The target is an HTH marR-type domain-containing protein from Pseudonocardiaceae: MTGGAFPVADGGRVDPVVETVGLLLELTEHLKDRFVAVSAEMGVSMAQARTLLRIEGSASMRELAARTRYDASNMTGIVEGLRAKGLVDRRTLSADRRVRLVVLTEEGAALQGRLRGALARNVPAVGELSPADREALRAILLRALRRS

The starting design is a 93-residue minibinder: PGLDDFNLDDLRGGDPDPVEAQLDKFEKYIEENADDEEERFRLAAQVYDKLMADVNQLFRENGTDDPEVERLLLFADFFFFFLLLFLRIRRSR

Here is the predicted structure of the unmutated complex.
């Protein structure tokens, strides 16, 4: 089911604003479908992939929960799944032992890189744009998201 | 409507819940509760936080790898993207 969930104006009259939002939603659905597929190909759940992509070498449990919007209980389970797959380790910060860090292993960093590469390279809706069109789109998106 | 009117229950039965109906609720919600653009974005974030709390509860009940809850997570992210675009486009007009 790939049709947009966003309402479109009635048959013969499409507000350009509504049309633009509808197109963005359709693109978002393609990107989400691709993300799920890529994650599955690499043997991780979507939750695990989202979490793994948010670790820059290491991150605290609190930072990961905030960045991903998973609560503390679910993040604990997700991180344990990643640890069981050898993709992260848990450590305490020596300066404050109450800080629980999640640290990428070499395998985790490699998988993170593969995830990023596969997502960037294999998004047909964006990858088929010319370099000039991609730069223009990037500039537009940065402007639109500045206040988020 | 109040914040509690934004929930995932309409989607649990397998019926499509039209995004339009949820956007209509949001529009009324901001009309009743926000005086300026900053407050409208804050309310959008609150709606998202509420939906994510519901998703997180379902993950606790069903497991973080549950494919049905993963679909609802995608919906919550998608809907938040919608809210942000709705507010941006409304401002641009």
């Amino acid at each position: 089911m790939t049709g947009g969930a966003f309402p479109v104006a009635d048959g013969g009259r499409v507000d350009p604003v509504v049309e633009t939002v509808g197109l963005l939603l359709e693109l978002t659905e393609h990107l989400k479908d691709r993300f799920v597929a890529v994650s599955a190909e690499m043997g991780v759940s979507m939750a695990q992939a989202r979490t793994l992509l948010r670790i820059e070498g290491s991150a605290s449990m609190r930072e990961l929960a905030a960045r991903t919007r998973y609560d503390a209980s679910n993040m604990t389970g997700i991180v344990e799944g990643l640890r069981a797959k050898g993709l992260v380790d848990r450590r305490t910060l020596s300066a404050d032992r109450r800080v629980r860090l999640v640290v990428l292993t070499e395998e985790g960093a490699a998988l993170q890189g593969r995830l990023r590469g596969a997502l960037a390279r294999n998004v047909p809706a964006v990858g088929e744009l010319s370099p000039a069109d991609r730069e223009a789109l990037r500039a537009i998106l940065l402007r639109a998201l500045r206040r988020s | 409507p109040g914040l509690d009117d934004f929930n995932l229950d309409d989607l649990r039965g397998g019926d499509p819940d039209p995004v339009e109906a949820q956007l209509d609720k949001f529009e009324k919600y901001i009309e009743e509760n926000a005086d300026d653009e900053e407050e409208r974005f804050r309310l959008a974030a609150q709606v998202y936080d509420k939906l994510m709390a519901d998703v997180n509860q379902l993950f606790r009940e069903n497991g973080t790898d549950d494919p049905e809850v993963e679909r609802l997570l995608l919906f919550a992210d998608f809907f938040f993207f919608f809210l942000l675009l709705f507010l941006r486009i409304r401002r641009s007009r």

At the site, the binder's helix 2 lies against a target loop containing R69, Y70 and D71. Helix 3 runs along a largely nonpolar surface that includes target V17, V21, L24, L25 and M46. All structures and binding effects here are computed, not measured, and may be mistaken. Substitutions are always in the binder, and each design is built on and compared with the reference, the best design so far.

What does E20T + N56E + R91D do to the starting design?

Result: It comes out far behind in the prediction, with no reliable pose. Binder E20 only grazes the target and R91 has no stable contact, but N56, on helix 2, hydrogen-bonds to target N74 and the backbone of R69 and D71. Glutamate would be longer and put negative charge beside target D71, a plausible cause, though not an isolated one.

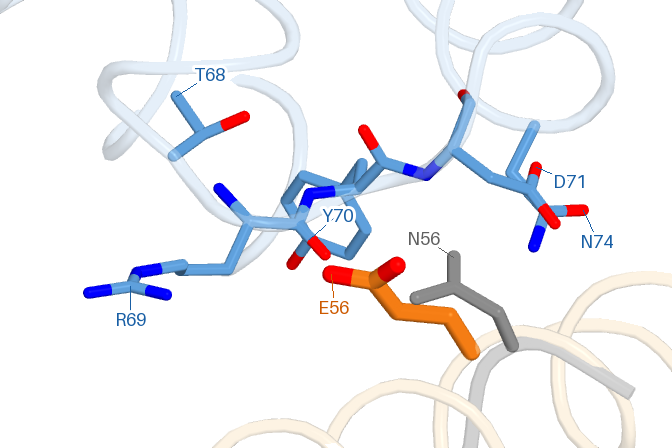
N56E laid onto the earlier pose near target R69, Y70, D71 and N74, with the old side chain gray, the new one orange and target residues blue. The close-ups each come from a single predicted structure, whose polar contacts are dashed; the text follows the consensus of the predictions, so the two can differ.

How does N56H + L73M fare?

Result: It is expected to be a much weaker binder, and the model cannot place it with confidence. Binder N56 and L73, the latter on helix 3, both rest against target Y70 in the reference. Histidine can form hydrogen bonds, but its ring may not reproduce the geometry of asparagine's small amide. Methionine could also contribute.

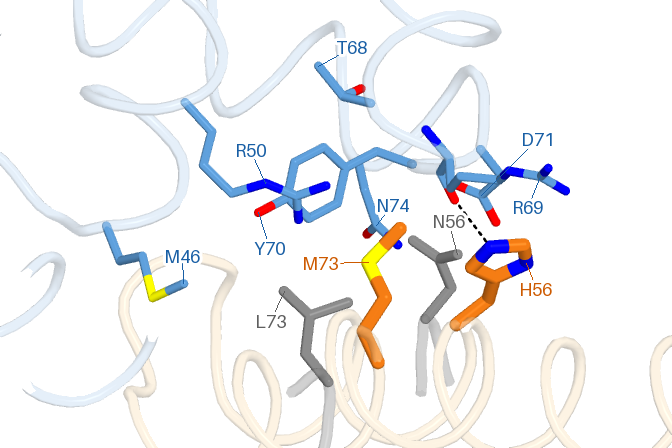
N56H and L73M near target R50, R69, Y70, D71 and N74.

What follows from E20S + M52F + I89V?

Result: These substitutions are predicted to impair binding. Binder position 20, on helix 1, loses its faint contact with target A5, and phenylalanine at 52 only brushes target R69, as methionine did. Near the end of helix 3, the shorter valine hardly reaches target V17, where I89 packed, so lost nonpolar contact may explain part of the decline.

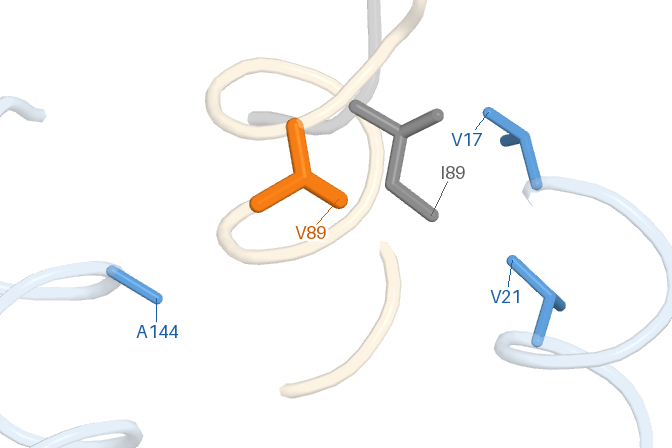
I89V near target V17, V21 and A144.

What happens with L73A + F75Y, both on helix 3?

Result: The design comes out ahead in the prediction and becomes the reference. Binder A73 gives up leucine's contact with target Y70, while Y75 lies against target K32, a contact phenylalanine lacked. The pose shifts: binder V19, F41 and M52 gain target L25, S148 and Y70, respectively, while D65 loses its hydrogen bond to target S45, and F82 and L85 lose some packing. The benefit may come from this reseating as much as from either side chain.

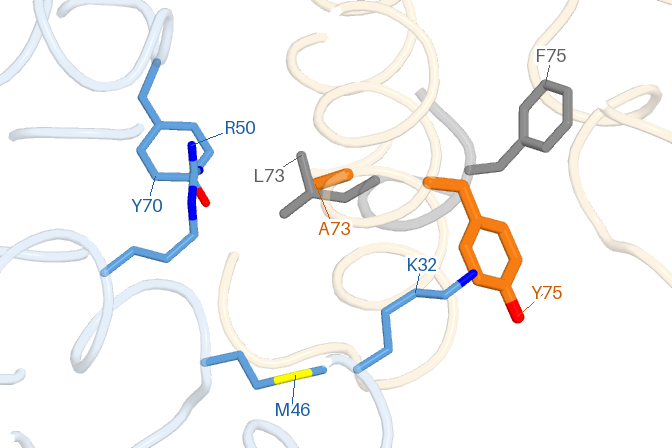
L73A and F75Y with target K32, M46, R50 and Y70.

How does P16R + D36T + E70Q compare?

Result: It is expected to be a stronger binder and takes over as the reference. Binder R16 reaches target L25, which proline did not, while loop position 36 stays clear of the target. On helix 3, Q70 keeps glutamate's hydrogen bonds to the backbone of target M46 and A47, and its packing moves from S45 toward A47. A neutral amide may be easier to bury there than a charge, although the three effects cannot be separated.

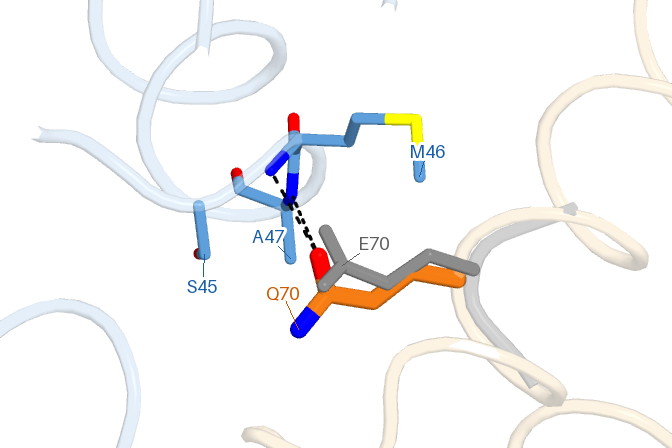
E70Q beside target S45, M46 and A47.

What is the effect of D49Y + M52Q + Q70T + R71A?

Result: The prediction puts it far behind, without a dependable pose. All four positions touch the target in the reference. Tyrosine cannot replace binder D49's salt bridge to target R69, and glutamine is more polar than M52, which packs against target R69 and Y70. Threonine is probably too short for Q70's hydrogen bonds, as is alanine for R71's contact with target V36. Any of these could matter.

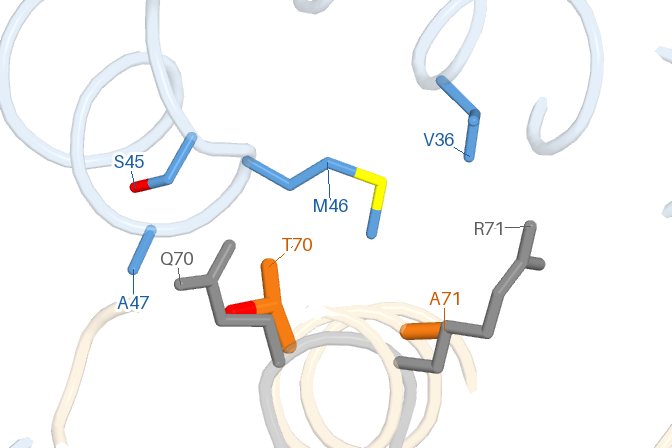
Q70T and R71A near target V36, S45, M46 and A47.

Where does N56R + R88E land?

Result: It is predicted to impair binding greatly. Binder R56 still hydrogen-bonds to the backbone of target R69, but the bonds to target D71 and N74 are gone. On helix 3, E88 trades a hydrogen bond to the backbone of target R147 for a salt bridge with R143. Neither this nor new contacts elsewhere compensates. Since position 56 has now been changed to acidic, aromatic and basic residues, asparagine's precise fit looks more important than any charge.

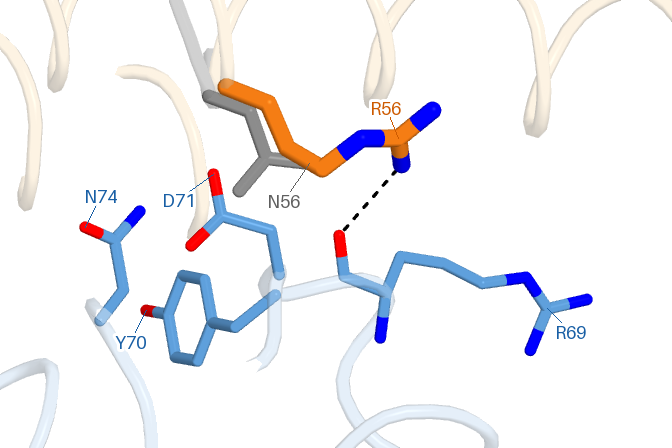
N56R against target R69, Y70, D71 and N74.

What about N56D + L84V?

Result: A much weaker binder is expected, and no trustworthy pose emerges. Aspartate matches asparagine's size, but its side chain cannot donate hydrogen bonds to backbone carbonyls and would be repelled by target D71. Valine also shortens binder L84, which touches target S148. Position 56 never changes alone, but its presence in these large declines suggests that it needs the amide.

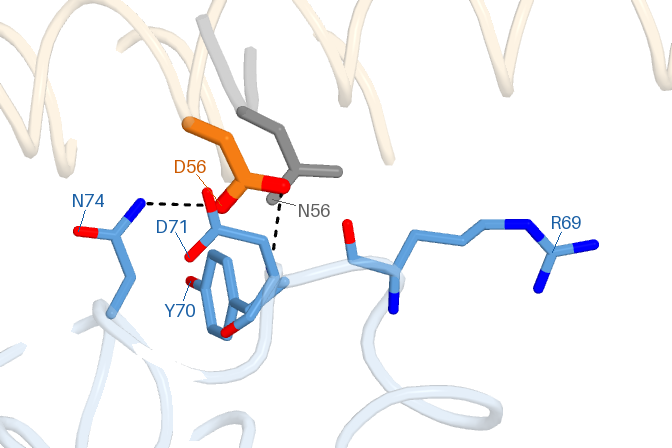
N56D near target R69, Y70, D71 and N74.

How does the binder respond to E20D + Y75F?

Result: It comes out behind in the prediction. Binder E20 now packs against target F6, and the shorter aspartate loses that contact. Without its hydroxyl, the ring at binder position 75 only skims target K32. Either loss of reach could be responsible.

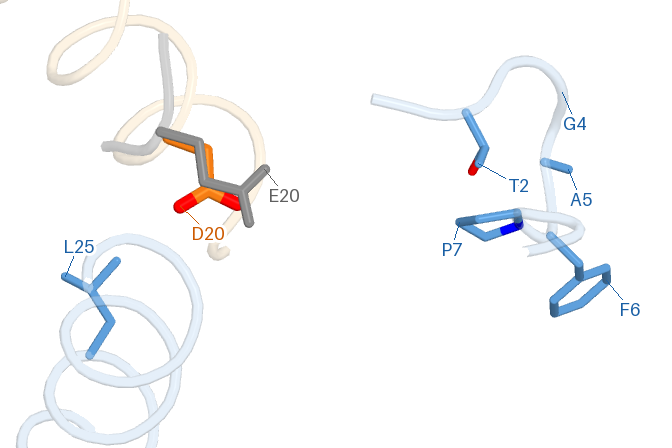
E20D near target A5, F6, P7 and L25.

What does R16V + D17H + R93N do?

Result: Predicted binding is about the same, so the reference stays. Binder V16 touches target L25 as arginine did, suggesting that this contact needs no charge, and position 17 makes no lasting contact either way. The binder's terminal residue loses a salt bridge to target D10, while F86 gains contact with target V17. The terminal bridge appears dispensable, or its loss is offset.

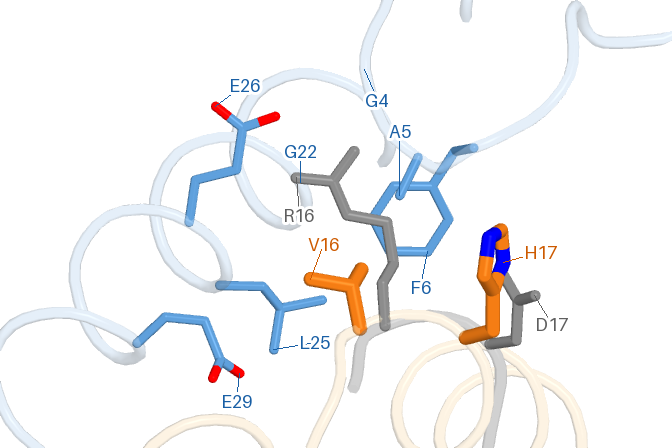
R16V and D17H near target F6, L25 and E29.

What comes of N7D + E38D + F41R + R88L?

Result: The combination is predicted to improve binding and becomes the reference. Binder position 7 stays away from the target. On helix 2, D38 gains a salt bridge with target R146, and R41 swaps phenylalanine's contact with target S148 for a hydrogen bond to the backbone of A144. R41 also lies against target R146, a like charge that D38 may temper. Binder L88 gives up arginine's hydrogen bond but packs against target R143 and A144. Together they seem to fit the target's C-terminal region better.

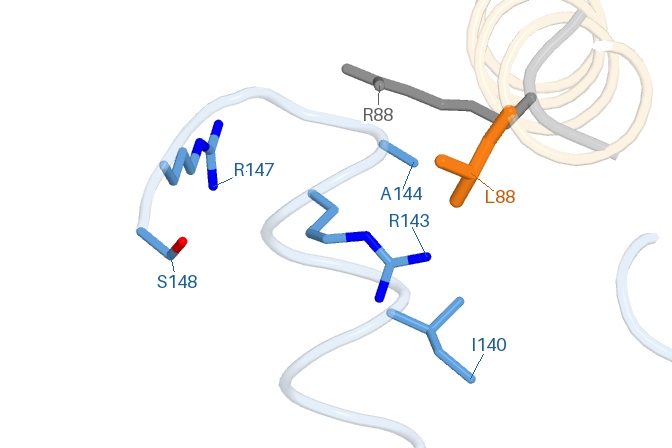
R88L near target I140, R143, A144 and R147.

How does L23I + D24V, on helix 1, perform?

Result: It comes out level in the prediction and is not kept. Binder I23 contacts target F6 just as leucine did, and V24 sits more firmly against target A5 and F6 than aspartate. Extra packing on this N-terminal stretch apparently adds little.

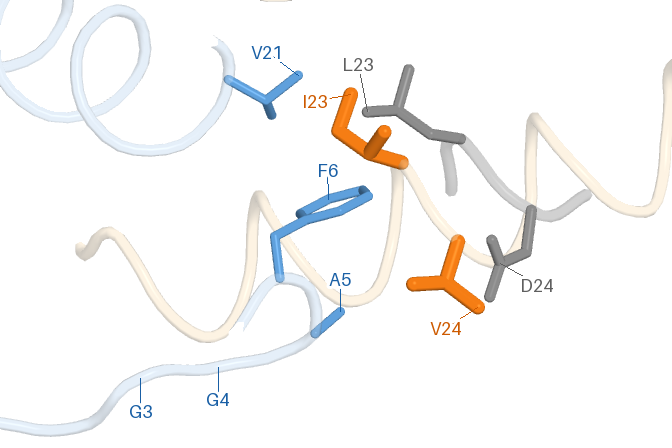
L23I and D24V near target A5, F6 and V21.

What happens with L84W + F86Y, on helix 3?

Result: It is expected to be a weaker binder. Binder L84 lightly touches target A144 and L145, and F86 grazes target F6, but neither larger replacement holds a contact. Binder R41 and L85 also lose their interactions with target A144, and F82 loses target V21. The added bulk may unsettle how the helix sits.

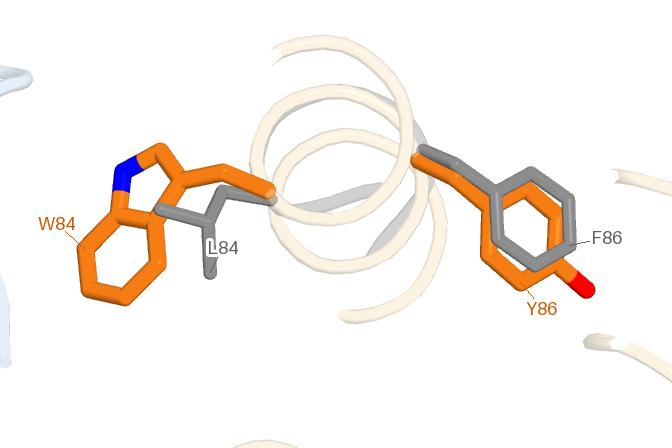
L84W and F86Y, with the old binder laid onto the new pose and no target residue near enough to draw.

How does R41F + Q70E + L88F compare?

Result: It falls far behind in the prediction. Binder F41 loses arginine's contacts with target A144 and R146. E70 keeps its backbone bonds and adds one to target S45, and F88 touches the same target residues as leucine. Binder F59, R71 and L85 each lose a contact. Losing R41 is the most visible change, but earlier references carried both F41 and E70, so these contacts do not fully explain so large a drop.

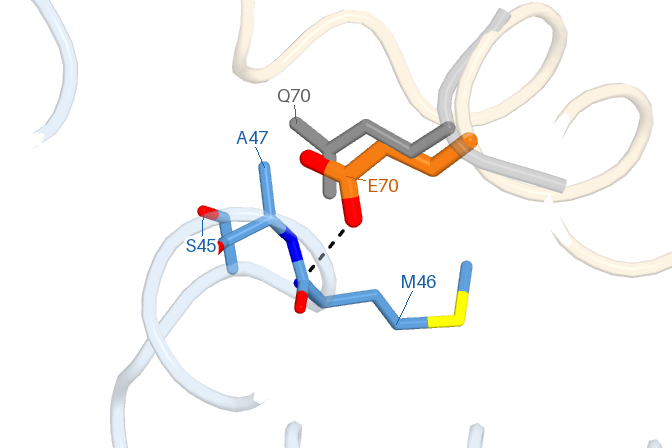
Q70E beside target S45, M46 and A47.

What is the effect of D77E + F82L, both on helix 3?

Result: The design comes out ahead in the prediction and is the new reference. Binder E77 keeps aspartate's salt bridges to target R50 and R54, and its extra methylene allows packing against R50. The smaller L82 keeps target L25 but lets go of V21 and L24, while binder I89 gains target L24 and A73 gains target Y70. Longer reach at one position and less bulk at the other may let the helix settle better.

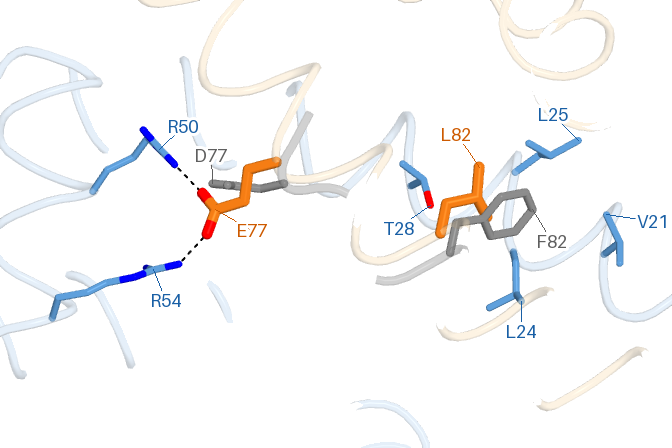
D77E and F82L with target V21, L24, L25, R50 and R54.

Where does G14S + R16S + Y75G + F86L land?

Result: Binding is predicted to be about unchanged, and the reference stands. Binder S14 loses a faint contact with target E29, S16 loses target L25, and G75 scarcely meets target K32. Position 86 grazes target V21 either way, and the contacts just gained by A73 and I89 disappear. This tolerance cautions against crediting R16 or Y75 alone for the earlier gains.

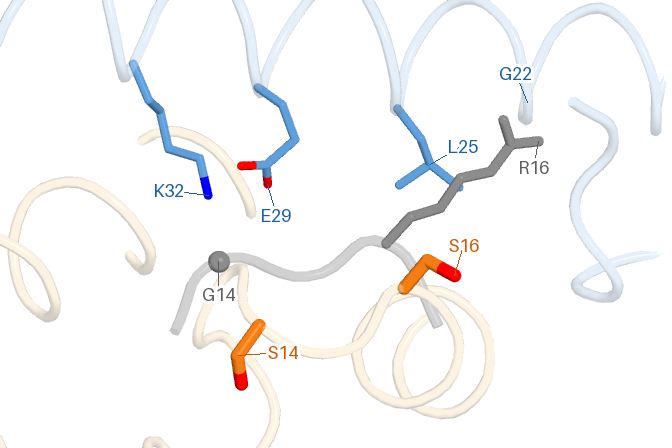
G14S and R16S near target G22, L25, E29 and K32.

The best design overall is the reference made with D77E + F82L. It has a confidently modelled interface and is expected to be a much stronger binder than the start. It carries N7D + P16R + D36T + E38D + F41R + E70Q + L73A + F75Y + D77E + F82L + R88L: PGLDDFDLDDLRGGDRDPVEAQLDKFEKYIEENADTEDERRRLAAQVYDKLMADVNQLFRENGTDDPEVQRLALYAEFFFFLLLLFLLIRRSR

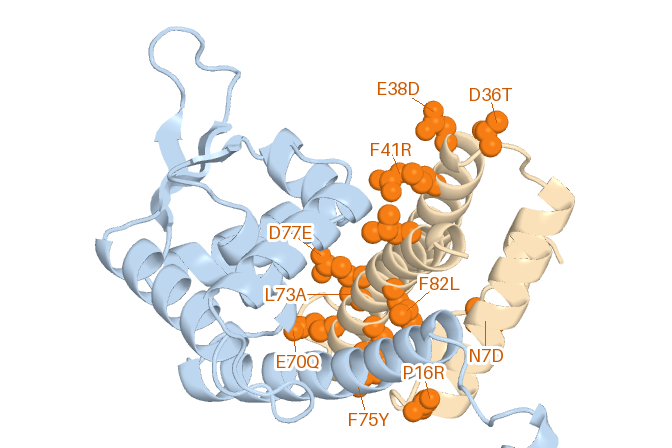
The whole final complex, with the target pale blue, the binder pale orange and side chains that differ from the start as orange spheres.

For this target, the predictions favor a polar anchor on binder helix 2: asparagine at 56 for the target's R69–N74 segment, flanked by D49 and R60, which pair with target R69 and D71, and by M52 and F59 against target Y70. They also favor D38 and R41 facing target R146 and A144.

On helix 3, the favored design offers glutamine at 70 to the backbone of target M46 and A47, a small residue at 73, and glutamate at 77 to target R50 and R54. Nonpolar binder residues F78, F81, L82, L85, L88 and I89 cover the target helices bearing V17, L24, L25, L31, L141 and A144. Binder positions 16, 17, 23, 24 and 93 appear tolerant.

Because every design changes several residues, individual assignments remain inferences. The predictions argue most consistently against replacing binder N56, and more tentatively against losing D49's charge or R41, shortening E20 or I89, or enlarging positions 84 and 86.